Mutating a minibinder against a bacterial acetyltransferase

The starting design is a 71-residue minibinder that lies across a helix and the neighbouring strands of its target, the [ribosomal protein bS18]-alanine N-acetyltransferase from Piscirickettsiaceae. All structures and outcomes here come from computation, not from experiment.

Target sequence: MTSSDLSWVLSVEQQAYDYPWSEQGFEKALDDGLAYLLCDVDHRPLGYACFLTVLDEAHLLNFCIASKYVRQGVGFAAMQALIEYFKSADYQIMLLEVRESNSAVHLYKKLGFKENGIRPNYYKAMVYEGGELVQGREDAVLMSLNLADQE

Starting binder sequence: QKYSPYNFKLPKGLEYPFEFSVKGFTPEEIEKKYEVLESGKFEKDGKNYIAFLVRLNKEKDIYVYLIIRLN

At the centre of the interface, binder Phe18 rests against target Leu38, Ala77 and Ala78, while binder Phe20 meets target Tyr36, Ala81, Leu82 and Tyr85. The binder's Val22, Leu56 and Leu66 also gather around Tyr85. Polar contacts border this hydrophobic patch: target Glu84 pairs with binder Asn57 and Lys60, and target Ser88 with binder Lys33 and Tyr34. Each variant is made from the best design so far, called the current lead, and compared with it.

1. The Ser4Asn variant is predicted to bind the target about as well as the starting design. Neither polar side chain makes a lasting target contact from this binder loop, and serine stays.

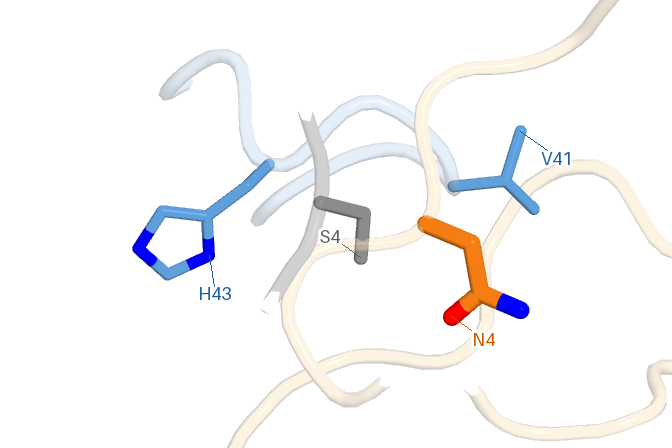
Ser4Asn is shown with target Val41 and His43, with the old side chain gray, the new one orange and target residues blue. In every panel, a dashed line is a polar contact in that particular model; a bond that most other predictions lack is treated as absent in the text.

2. Leu56Arg is predicted to reduce affinity sharply. The leucine lies against target Glu84 and Tyr85, whereas the arginine variant cannot be placed reliably on the target. Although arginine could in principle pair with the glutamate, the site probably needs leucine's compact nonpolar surface.

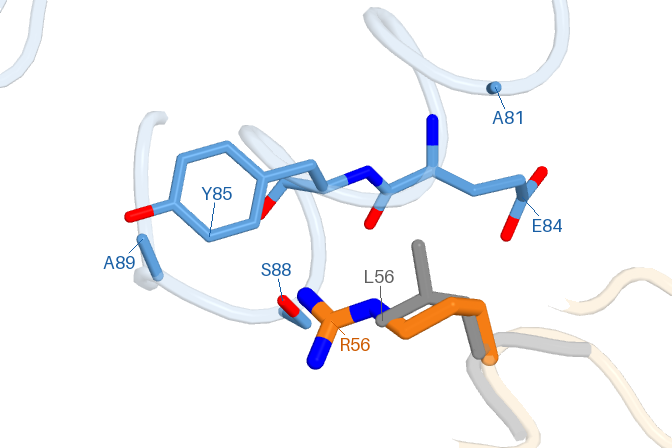
Leu56Arg is overlaid on the earlier pose beside target Ala81, Glu84, Tyr85 and Ser88.

3. What Leu10Met and Val22Trp do together is greatly reduce predicted binding. In the current lead, binder Leu10 only grazes target Val41, and binder Val22 sits against target Tyr85. The variant has no dependable binding arrangement. Tryptophan may be too bulky here, but the two effects cannot be separated.

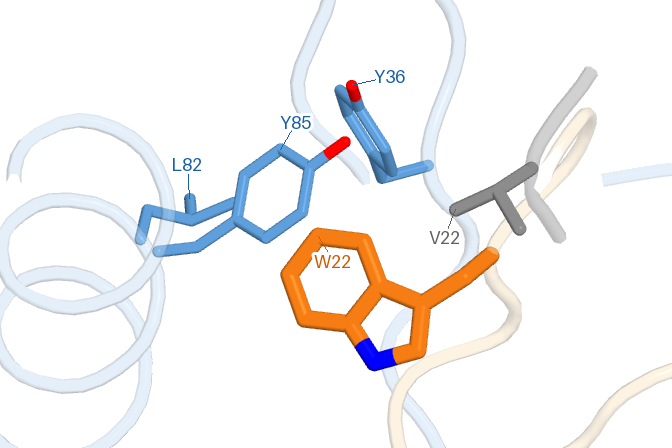
Val22Trp is shown with target Tyr36, Leu82 and Tyr85.

4. The variant combining Val22Trp and Lys23Thr is expected to perform far worse than the current lead. Binder Lys23 hydrogen-bonds to the backbone of target Leu30 and Asp31, a reach that threonine is unlikely to match, and again no clear placement emerges. The recurring tryptophan is a natural suspect, although neither variant tests it alone.

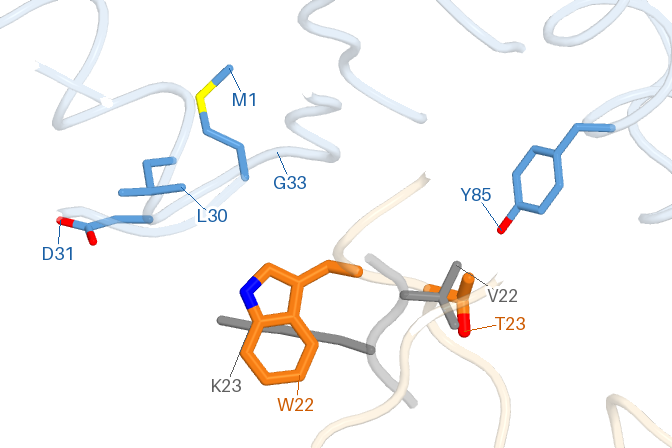
Val22Trp and Lys23Thr appear with target Leu30, Asp31, Gly33 and Tyr85.

5. The Leu10Ile variant binds about equally well in the prediction. Isoleucine settles against target Val41, which leucine only brushes, but the closer contact brings no evident benefit. Leucine stays.

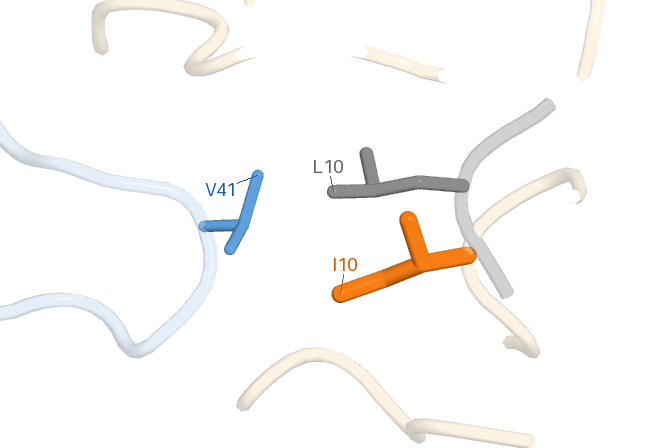
Leu10Ile is shown beside target Val41, with the old binder overlaid on the new pose.

6. Phe20Gly, compared with the current lead, is predicted to reduce affinity severely. It removes the ring that spans target Tyr36, Ala81, Leu82 and Tyr85, and the binder's position becomes uncertain. The likely cause is loss of a hydrophobic anchor, though glycine may also loosen the binder strand that carries it.

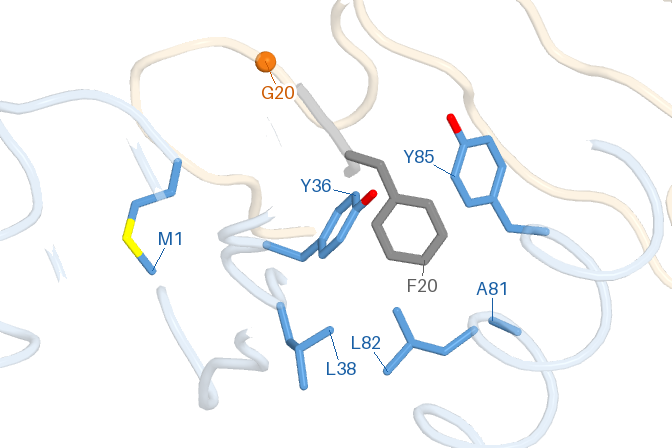
Phe20Gly is overlaid on the earlier pose among target Tyr36, Ala81, Leu82 and Tyr85.

7. Pro5Gln essentially leaves predicted binding as it was. Glutamine keeps little of proline's contact with target His43, and binder Glu19 also stops resting against that histidine. These contacts appear to matter little, and the current lead is unchanged.

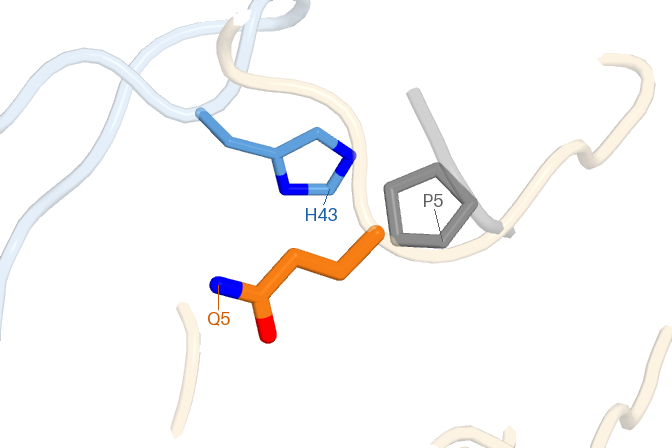
Pro5Gln is shown beside target His43.

8. The variant carrying Tyr49Ile and Leu66Tyr is computed to perform much worse than the current lead. Binder Tyr49 scarcely reaches target Thr2, while binder Leu66 belongs to the cluster around target Tyr85. The variant yields no trustworthy complex. Crowding by the new tyrosine is plausible, but either mutation could also disturb the binder's own strands.

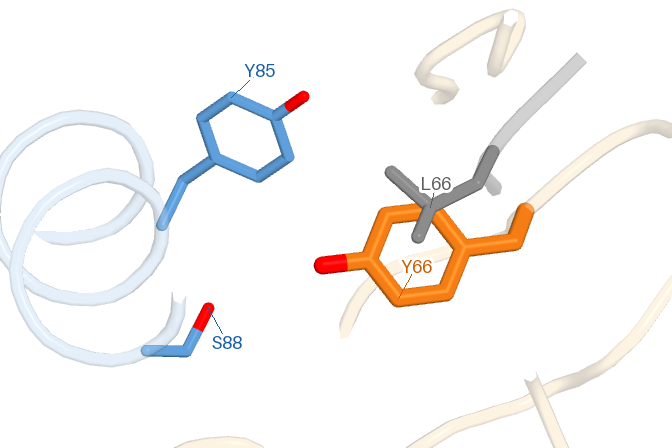
Leu66Tyr is shown with target Tyr85 and Ser88.

9. The Phe18Leu variant is expected to bind about as well as the current lead. Leucine keeps contact with target Ala78 but gives up Leu38 and Ala77. Binder Glu19 gains a backbone hydrogen bond with target Cys39, while binder Ser21 and Lys23 lose their bonds to target Met1 and Asp31, respectively. The gain may offset the losses, and phenylalanine stays.

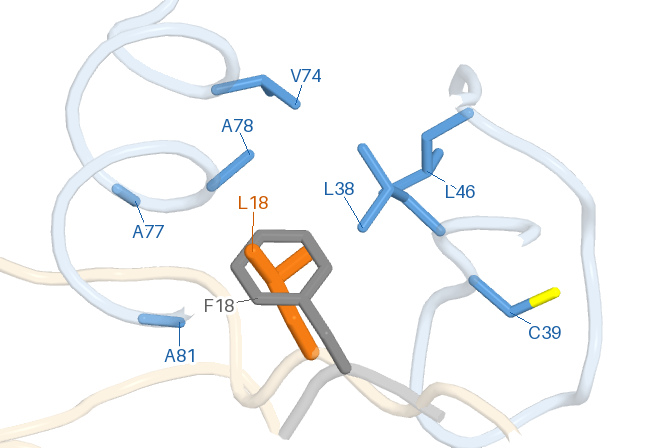
Phe18Leu appears among target Leu38, Cys39, Ala77 and Ala78.

10. Pro17Gly is predicted to enhance affinity for the target. Proline leans on target Val41, whereas glycine forms a backbone hydrogen bond with target Cys39. Further backbone bonds join binder Glu15 to target Val41 and binder Glu19 to target Leu37, and binder Tyr16 reaches target Ala77. Proline has a constrained backbone and no amide hydrogen, so its removal probably lets this segment pair with the edge of the target strand. This variant becomes the current lead.

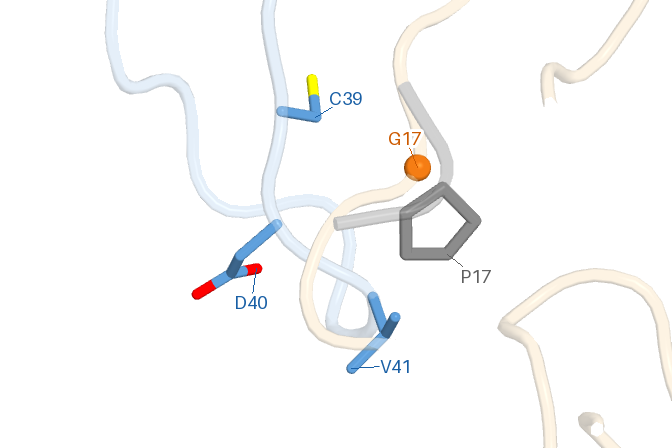
Pro17Gly is shown with target Cys39, Asp40 and Val41.

11. What Asn57Met does is cut predicted binding steeply. Methionine still touches target Glu84 but cannot replace asparagine's hydrogen bond to it. A new salt bridge between binder Lys2 and target Asp42 does not compensate, which suggests that Glu84 needs a polar partner here. Asparagine stays.

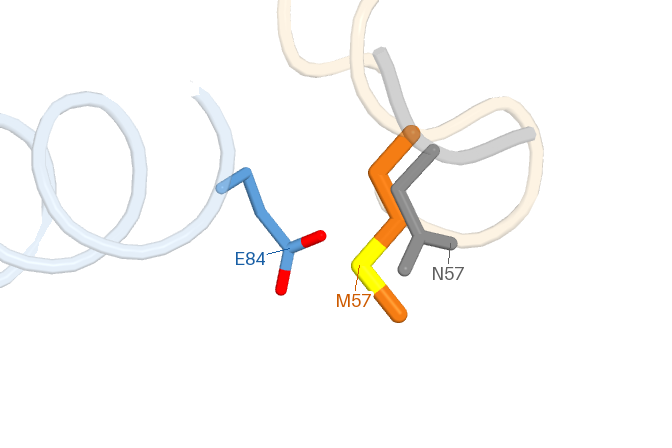
Asn57Met is shown beside target Glu84.

12. Against the target, the Tyr34Trp variant is predicted to perform far better than the current lead. Like tyrosine, tryptophan touches and hydrogen-bonds to target Ser88, but it also covers target Tyr85 and Ala89. Neighbouring binder Lys33 now meets Ala89 too. The broader ring seems to extend the hydrophobic patch without sacrificing the polar contact, and it is carried forward with Gly17.

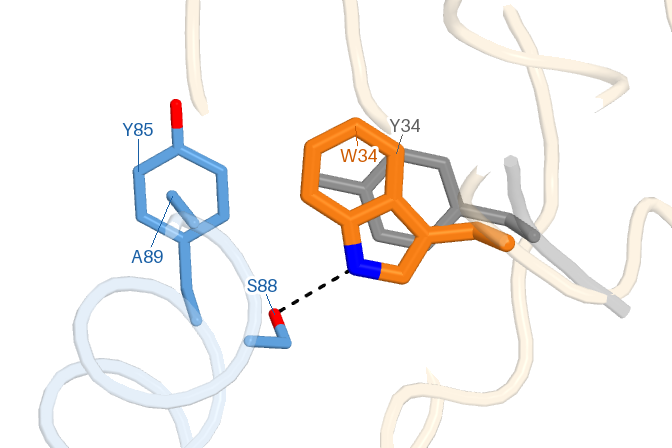
Tyr34Trp appears with target Tyr85, Ser88 and Ala89.

13. The Ser21Asp variant, as modelled, binds about equally well. Either side chain hydrogen-bonds to the backbone of target Met1, and losing the contact between binder Tyr49 and target Thr2 has little apparent cost. Serine stays.

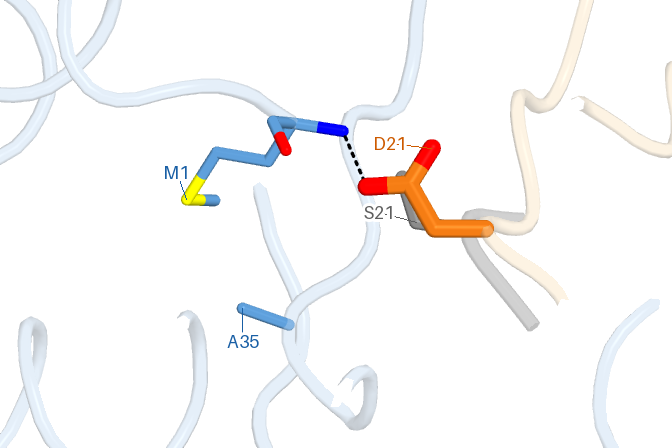
Ser21Asp is shown with target Met1 and Ala35.

14. Val22Ile and Glu59Lys together are predicted to enhance affinity. Isoleucine, like valine, rests on target Tyr85, while binder residue 59 has no persistent target contact in either form. A slightly larger side chain may fit more snugly, or the charge reversal may suit the acidic target, but the contacts do not settle which matters. Both mutations enter the current lead.

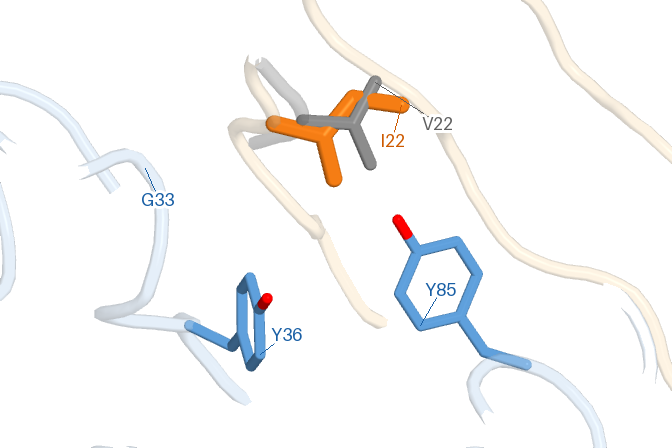
Val22Ile is shown with target Gly33, Tyr36 and Tyr85.

15. The effect of Tyr16Arg is a large drop in predicted binding. Tyrosine lies across target Leu46, Val74 and Ala77. Of these, arginine retains only Val74, though it adds a hydrogen bond to the backbone of target Gln72. That bond appears to be a poor exchange for a ring covering nonpolar surface, and tyrosine stays.

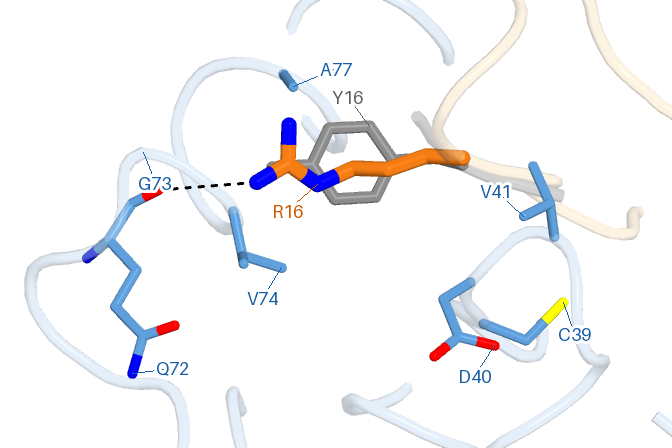
Tyr16Arg appears with target Gln72, Val74 and Ala77.

16. The Gly17Phe variant is expected to perform worse than the current lead. Phenylalanine keeps the backbone bond to target Cys39 and adds packing against Cys39, Asp40, Val41 and His43. However, binder Phe18 shifts from target Ala77 toward Tyr36 and Leu37, and binder Phe20 loses target Ala81. The added bulk may draw these rings away from the target helix, so glycine stays.

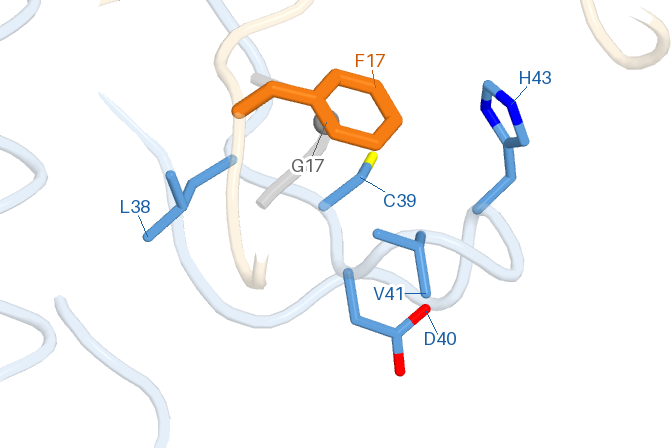
Gly17Phe is shown with target Cys39, Asp40, Val41 and His43.

The best design overall is variant 14, which carries Pro17Gly, Val22Ile, Tyr34Trp and Glu59Lys. It is predicted to bind far better than the starting design, and its interface is modelled with confidence.

Final binder sequence: QKYSPYNFKLPKGLEYGFEFSIKGFTPEEIEKKWEVLESGKFEKDGKNYIAFLVRLNKKKDIYVYLIIRLN

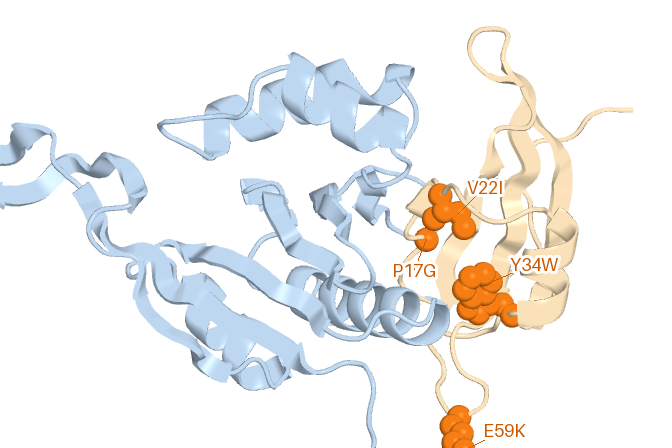
The final complex is shown with the target pale blue, the binder pale orange and the side chains that differ from the start as orange spheres.

The predictions favour a binder that covers the nonpolar face of the target helix from Val74 to Ala89. On the binder, this means aromatic rings at positions 16 and 20, phenylalanine or leucine at 18, tryptophan at 34, and medium-sized aliphatic side chains at 22, 56 and 66, around target Tyr85. They also favour glycine at binder position 17, where the backbone pairs with the target strand, and a hydrogen-bond donor such as asparagine at 57, facing target Glu84.

They disfavour arginine at binder positions 16 and 56, proline or phenylalanine at 17, removal of the side chain at 20 and methionine at 57. Large aromatics at 22 and 66 also look unfavourable, and lysine at 59 may help, although this evidence comes only from paired mutations.